# Substitutions in a nanobody against a GFA family protein

The starting design was a 119-residue nanobody (VHH) modelled against a GFA family protein from Altericroceibacterium, or possibly one domain of it. All structures and binding effects described here were calculated, and none was observed experimentally.

Target sequence: MSDTPADTPLSSATAPDAPVSGRCLCGAVEIVLEKPDPAINVCHCAMCLRWGGGPFAAVRAANHSIAGEDAVHIYRSSDWAERASCRECGSSLWYHYLPDGHLSFAAGLFTPPAYMAISEQIFVDEKPHWYDFTQQTPMKTGAEIIAETKAAEG

Starting nanobody: EVQLVESGGGVVQPGGSLRLSCAASGSFSSSNTRAWYRQAPGKQRELVALIFSNGSTKSADSVKGRFTISRVNAKDTVYLQMNSLRPEDTALYYCYMVDWRTGKYEDYWGQGTLVTVSS

Structure prediction before any mutation:
Amino acid sequence: MSDTPADTPLSSATAPDAPVSGRCLCGAVEIVLEKPDPAINVCHCAMCLRWGGGPFAAVRAANHSIAGEDAVHIYRSSDWAERASCRECGSSLWYHYLPDGHLSFAAGLFTPPAYMAISEQIFVDEKPHWYDFTQQTPMKTGAEIIAETKAAEG
Amino acid sequence: EVQLVESGGGVVQPGGSLRLSCAASGSFSSSNTRAWYRQAPGKQRELVALIFSNGSTKSADSVKGRFTISRVNAKDTVYLQMNSLRPEDTALYYCYMVDWRTGKYEDYWGQGTLVTVSS
């Protein structure tokens, strides 16, 4: 999906290859995503819930640019991950998966274009009972994600 | 409404220099991020350089050390100084703005200025 050369005109909101820009609540941290993946992944794990008060809706991109790095607080949340937040306003910014280095950005920092949609839910075995999404998506447990990660590395 | 107008494109020999300008007009806040993108024939558009609202800059690896983005806020104009030009820099160069005026962003594109590097 993300690599398709089907191009729309260069416009502010609709082209798949247009950048998508966002910022934290206070504006101290700005992020520009290049060629964002249209798939928004939602993580229901306990760490994400504790970090932001709800599930973590994540956007990835082929490339990114970040300003305001001196306002970014990095917390090593596990042996495999760091979590970035704005030290001024507390906004969750991104999850950093250390083994392959990718960043997953909090979708709420941006106004995602209409072509971006929730497409997968993970760690559903840790999801609390008090919410559900109406979207019909693949749902994977933590064990299934870990198994898929090991297979991709192999 | 914001209008972005690029100028400064043209034909230049390899190793030469050009300076692109992008003037912004209309209604926008002082809190805006500006950028240059380029698209070569048959290729996808790519980022060349960004200048963020806080003044910090980022450049694509392919142009680091050769291209410099700058802005003059009193003129609402962003520049791209292009040195040591190569044939692979041939492209239509677009300027871009993100305006943070209203609590969500609005973005704008210019129409582009053509840069041709050929001997």
């Amino acid at each position: 999906m993300s690599d398709t050369p089907a191009d729309t005109p260069l416009s502010s909101a609709t082209a798949p290859d247009a950048p998508v820009s966002g910022r934290c609540l206070c504006g101290a941290v700005e992020i520009v995503l290049e060629k964002p993946d249209p798939a928004i992944n939602v993580c229901h794990c306990a760490m994400c819930l504790r970090w932001g008060g709800g599930p973590f809706a994540a956007v990835r991109a082929a490339n990114h640019s970040i300003a305001g790095e001196d306002a970014v607080h990095i917390y090593r949340s596990s042996d495999w991950a760091e979590r970035a937040s704005c030290r001024e306003c507390g906004s969750s910014l991104w999850y950093h998966y250390l083994p392959d280095g990718h960043l997953s950005f909090a979708a709420g920092l941006f106004t995602p274009p209409a072509y971006m949609a929730i497409s997968e839910q993970i760690f559903v075995d840790e999801k609390p009972h008090w919410y559900d999404f109406t979207q019909q998506t693949p749902m994977k447990t933590g064990a299934e994600i870990i198994a898929e990660t090991k297979a991709a590395e192999g | 409404e914001v209008q972005l107008v690029e100028s400064g494109g043209g034909v230049v020999q390899p190793g030469g220099s050009l300076r692109l300008s992008c003037a912004a007009s209309g209604s926008f806040s002082s809190s805006n991020t500006r950028a240059w993108y380029r698209q070569a024939p048959g290729k996808q558009r790519e980022l060349v350089a960004l200048i963020f609202s806080n003044g910090s800059t980022k450049s694509a690896d392919s142009v680091k050390g050769r291209f410099t983005i700058s802005r003059v806020n009193a003129k609402d104009t962003v520049y791209l100084q292009m040195n040591s030009l190569r044939p692979e820099d041939t492209a239509l160069y677009y300027c871009y703005m993100v305006d943070w005026r209203t609590g969500k962003y609005e973005d704008y594109w210019g129409q582009g200025t053509l840069v041709t590097v050929s001997s």

With residues numbered sequentially along each chain, the nanobody's CDR1 and CDR2 met the target strands carrying Glu30, Val32 and Ser65 to Ala67. CDR3 lay along target Ser21 to Arg23, while framework residues reached target Asp17, Pro19 and Glu34. Each mutant was made from, and compared with, the best design so far, termed the incumbent. All substitutions were in the nanobody.

## 1. Positions 100 and 105

Changing tryptophan 100 to arginine and tyrosine 105 to phenylalanine, both in CDR3, was predicted to destabilize the complex severely. Trp100 had lain against target Ser21, Gly22 and Arg23 and hydrogen-bonded to Glu30, while Tyr105 rested on Ser21. The mutant had no reliable binding mode. Losing the broad indole ring was a plausible cause, although the two substitutions could not be separated.

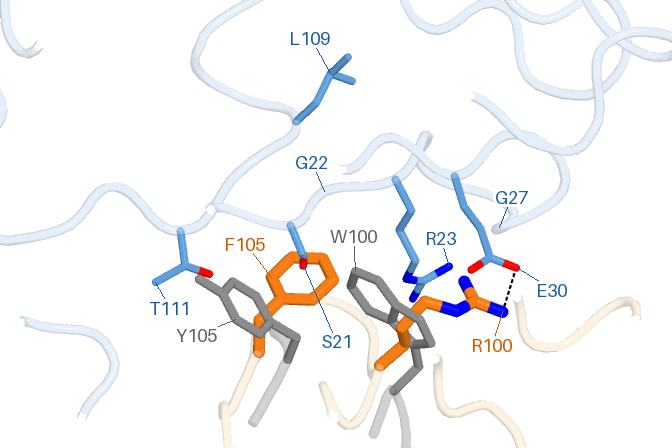
Tryptophan 100 to arginine and tyrosine 105 to phenylalanine near target Ser21, Arg23 and Glu30, with old side chains gray, new ones orange and target residues blue. Dashes in these pictures mark polar contacts in a single prediction; some don't hold up in repeat predictions, and the text doesn't count them.

## 2. Position 105

Tyrosine 105 to asparagine gave a predicted gain and became the incumbent. The smaller amide only grazed target Ser21, where the ring had packed. Nanobody Tyr96 acquired a hydrogen bond to that serine, while Asp107 stopped packing against target Ser12. The benefit may therefore have come indirectly, through the neighbouring residues.

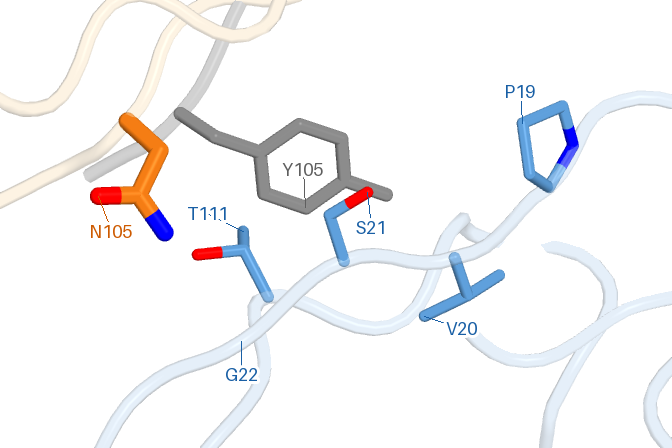
Tyrosine 105 to asparagine beside target Pro19, Ser21 and Thr111.

## 3. Positions 102 and 104

The CDR3 pair threonine 102 to glycine and lysine 104 to proline was predicted to be neutral. Neither original residue had touched the target consistently, nor did Gly102. Pro104 packed against target Thr111, but with no net benefit, and the incumbent stayed.

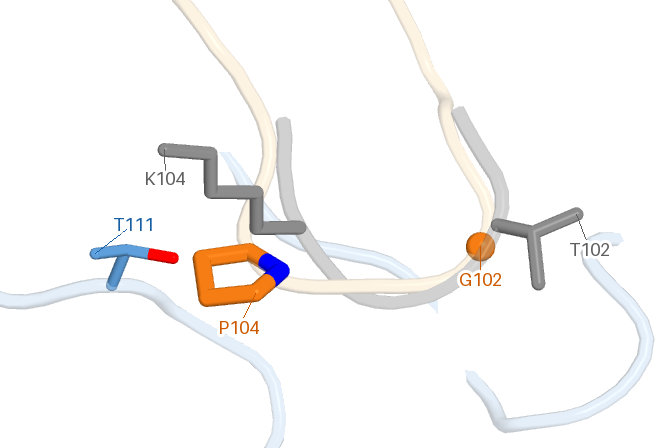
Threonine 102 to glycine and lysine 104 to proline, with target Thr111.

## 4. Positions 54 and 58

A large predicted loss followed asparagine 54 to tryptophan together with lysine 58 to leucine, in CDR2. Asn54 had only brushed target Glu30, Ala67 and Gly68, and Lys58 had done the same at Ser65, Ile66 and Glu69. The mutant could not be placed with confidence. Added bulk or lost polarity at this edge might have been responsible.

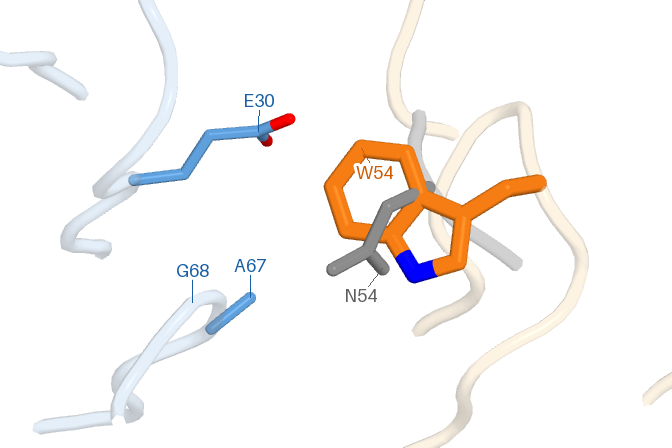
Asparagine 54 to tryptophan, superimposed on the earlier design's pose, near target Glu30, Ala67 and Gly68.

## 5. Position 50

With leucine 50 to serine in CDR2, the nanobody was expected to be a far weaker binder. Leucine had covered target Val32, whereas the short, polar serine made no lasting contact. Nanobody Phe52 also lost its packing on target Ile66. A new hydrogen bond from nanobody Lys58 to the Ile66 backbone apparently could not replace these hydrophobic contacts.

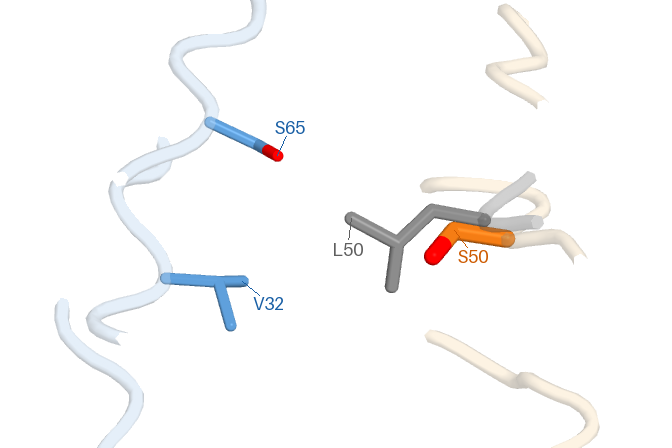
Leucine 50 to serine opposite target Val32 and Ser65.

## 6. Position 100

Tryptophan 100 to aspartate was predicted to be strongly deleterious. The indole's packing across target Ser21 to Arg23 and Glu30, and its hydrogen bond to Glu30, gave way to an uncertain binding mode. Aspartate offered little surface and could have repelled Glu30. Since the arginine-containing mutant had also fared badly, the ring itself probably mattered beyond any effect of charge.

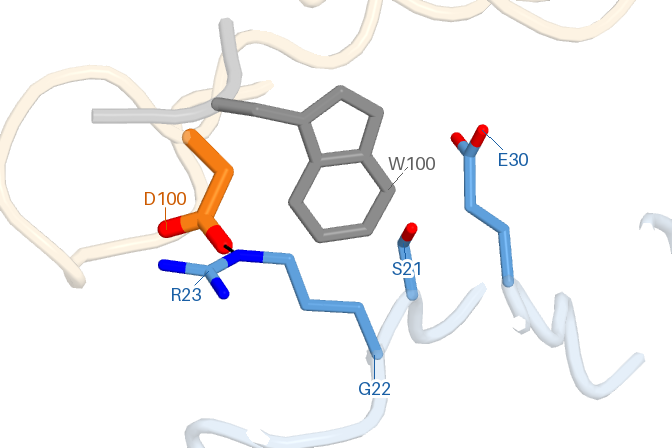
Tryptophan 100 to aspartate at target Ser21, Gly22, Arg23 and Glu30.

## 7. Position 50

Leucine 50 to valine was predicted to destabilize the complex greatly. Valine no longer packed on target Val32 and only skimmed Ser65. Taken with the serine mutant, this suggested that hydrophobicity alone was insufficient and that leucine's reach was needed.

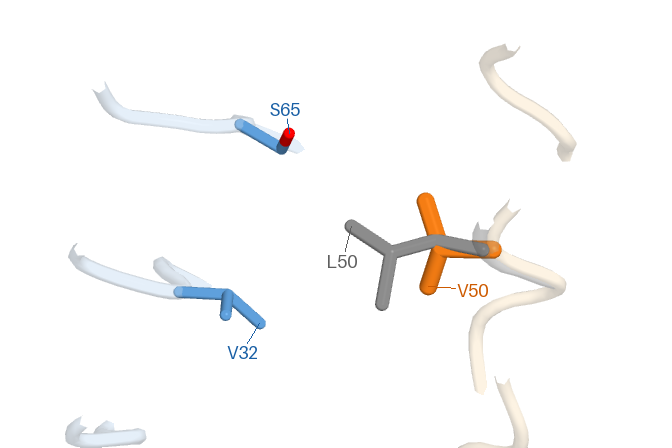
Leucine 50 to valine opposite target Val32 and Ser65.

## 8. Positions 105 and 106

No appreciable change was predicted for asparagine 105 to tyrosine combined with glutamate 106 to proline. The restored ring packed on target Gly22, replacing asparagine's faint contact with Ser21, while position 106 stayed out of steady contact. Nanobody Trp100 gained a backbone hydrogen bond to target Arg23, and nanobody Trp109 packed on Ser12. Tyrosine's earlier disadvantage thus seemed to depend on the surrounding loop. The incumbent was retained.

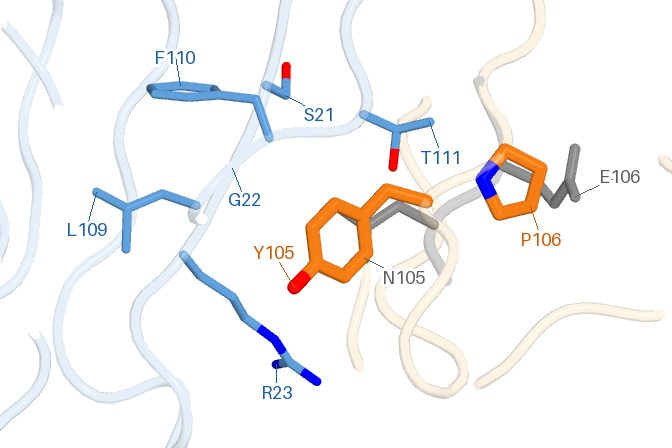
Asparagine 105 to tyrosine and glutamate 106 to proline near target Ser21, Gly22 and Thr111.

## 9. Position 58

On its own, lysine 58 to isoleucine produced a large predicted loss. Lysine's light contacts with target Ser65, Ile66 and Glu69 shrank to a light contact with Ser65. So small a difference did not explain the outcome, although a lost attraction to Glu69 would also fit the earlier leucine-containing mutant.

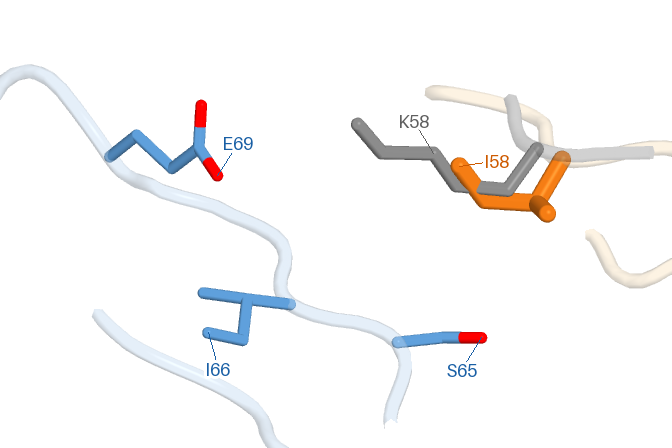
Lysine 58 to isoleucine near target Ser65, Ile66 and Glu69.

## 10. Positions 103 and 107

Glycine 103 to leucine with aspartate 107 to proline, both in CDR3, was predicted to stabilize the complex, and both were carried forward. Leu103 lightly touched target Arg23, Leu25 and Thr111, where glycine had made no consistent contact. Position 107 exchanged a marginal contact with target Pro19 for one with Ala13.

Three hydrogen bonds appeared nearby: from the nanobody Trp100 backbone to target Arg23, from the Lys104 backbone to target Thr111, and from Asn105 to the backbone of target Leu109. Replacing glycine and introducing proline both restrict a backbone, which may have settled CDR3 against the target. Neither substitution could be credited alone.

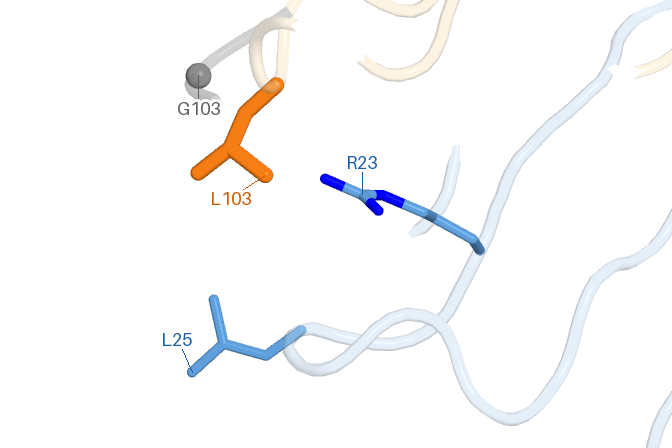
Glycine 103 to leucine beside target Arg23 and Leu25.

## 11. Positions 52 and 103

The mutant combining phenylalanine 52 to tryptophan in CDR2 with leucine 103 to phenylalanine in CDR3 was expected to be a much weaker binder. Trp52 kept the packing on target Glu30 and Ser65 to Ala67 and added Val32, while Phe103 pressed against target Leu25. However, framework Gln44 lost its packing on target Asp17, and framework Arg45 lost its salt bridge to it. The larger rings may have shifted the nanobody at the expense of these contacts.

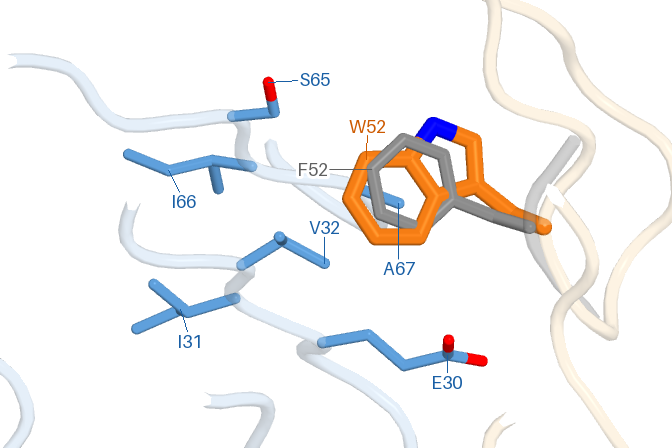
Phenylalanine 52 to tryptophan among target Glu30, Val32 and Ser65 to Ala67.

## 12. Position 52

Phenylalanine 52 to glutamate was predicted to be highly deleterious. The ring had spanned target Glu30 and Ser65 to Ala67, and no dependable pose emerged with glutamate. The substitution probably both removed a packing surface and brought a like charge close to Glu30.

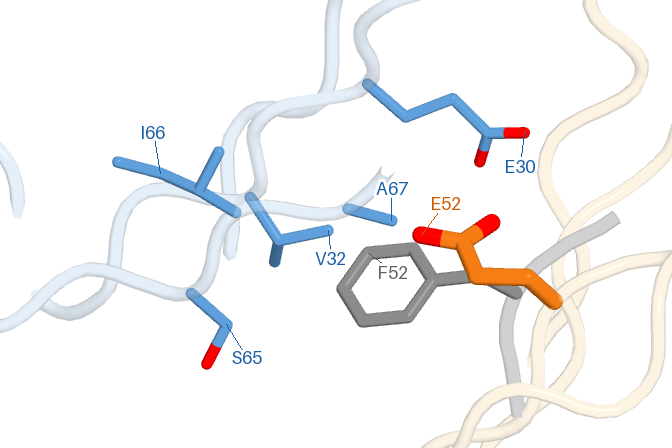
Phenylalanine 52 to glutamate, overlaid on the earlier design's pose, near target Glu30, Val32 and Ser65 to Ala67.

## 13. Position 53

Serine 53 to threonine in CDR2 left predicted stability essentially unchanged and was not kept. Both residues hydrogen-bonded to target Glu30 through backbone and side chain, consistent with their shared hydroxyl. Elsewhere, nanobody Trp109 traded packing on target Ala13 for Ser11.

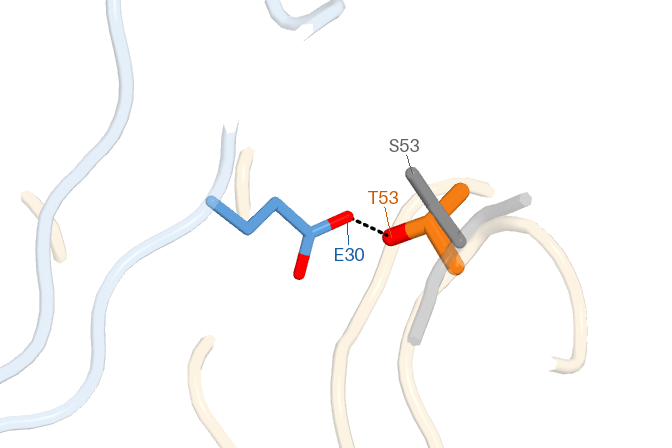
Serine 53 to threonine beside target Glu30.

## 14. Position 105

Neither a gain nor a loss was predicted for asparagine 105 to threonine, so asparagine remained. Its hydrogen bonds to target Thr111 and the Leu109 backbone gave way to a bond from the threonine's backbone to Thr111, and nanobody Lys104 lost its own bond there. Possibly in compensation, nanobody Leu103 packed on target Leu25 and the Arg45 backbone bonded to target Lys35.

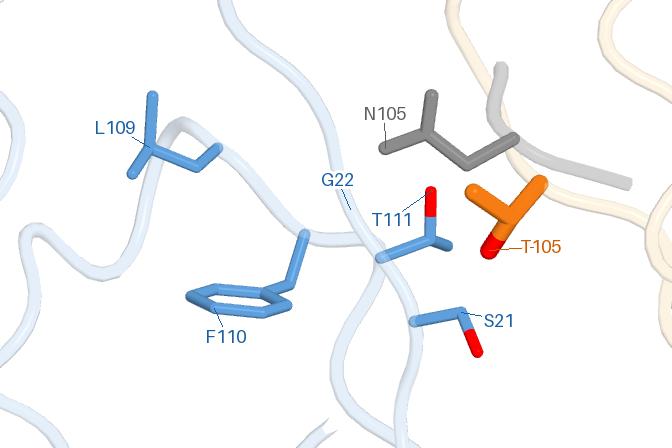
Asparagine 105 to threonine near target Ser21, Leu109 and Thr111.

## 15. Position 52

Phenylalanine 52 to tryptophan alone gave a clear predicted loss, though a smaller one than with Phe103 present. The indole again added target Val32 to the existing contacts, but framework Leu47 lost its packing on target Glu34. Extra bulk here appeared to disturb the fit elsewhere.

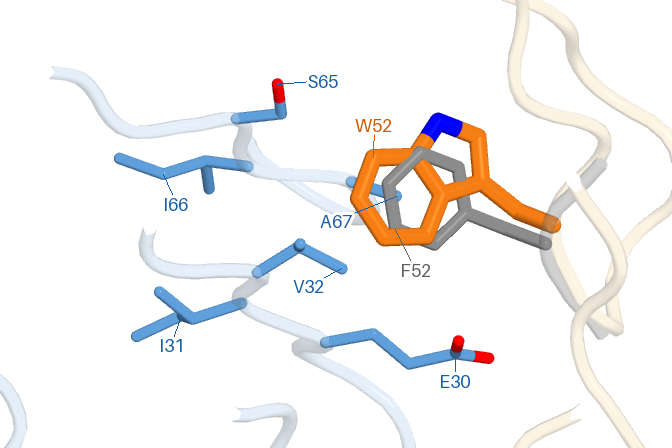
Phenylalanine 52 to tryptophan against target Glu30, Val32 and Ser65 to Ala67.

## The final design and the target's preferences

The best design overall was the tenth mutant, carrying tyrosine 105 to asparagine, glycine 103 to leucine and aspartate 107 to proline. Its interface was modelled with confidence, and it was expected to be a far stronger binder than the starting nanobody.

Final nanobody: EVQLVESGGGVVQPGGSLRLSCAASGSFSSSNTRAWYRQAPGKQRELVALIFSNGSTKSADSVKGRFTISRVNAKDTVYLQMNSLRPEDTALYYCYMVDWRTLKNEPYWGQGTLVTVSS

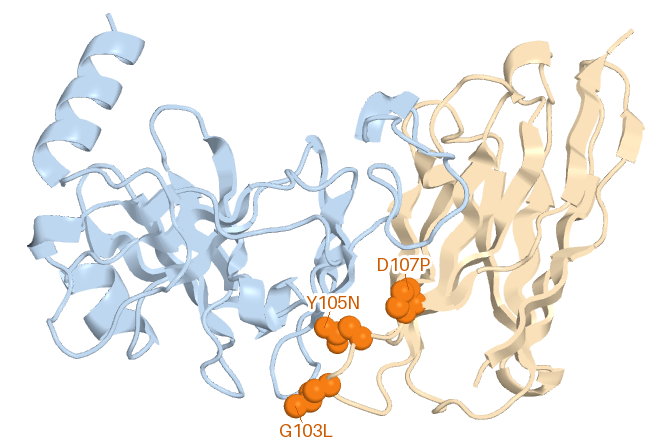
The final complex, with the target pale blue, the nanobody pale orange and side chains differing from the start as orange spheres.

The predictions favored three packing residues in the nanobody: tryptophan at 100 along target Ser21 to Arg23, leucine at 50 reaching target Val32, and phenylalanine at 52 between target Glu30 and Ser65 to Ala67. Target Glu30 was served by hydrogen-bond donors, namely Thr33, Trp100 and a small hydroxyl residue at 53. Framework Tyr37, Arg45 and Leu47 held target Glu34 and Asp17, though they were never varied. In CDR3, Leu103 and Pro107 were favored as a pair, with asparagine or threonine at 105 near target Thr111.

The predictions disfavored acidic residues at 52 or 100, shorter side chains at 50, a larger ring at 52, and replacing Lys58 with a branched hydrophobic residue.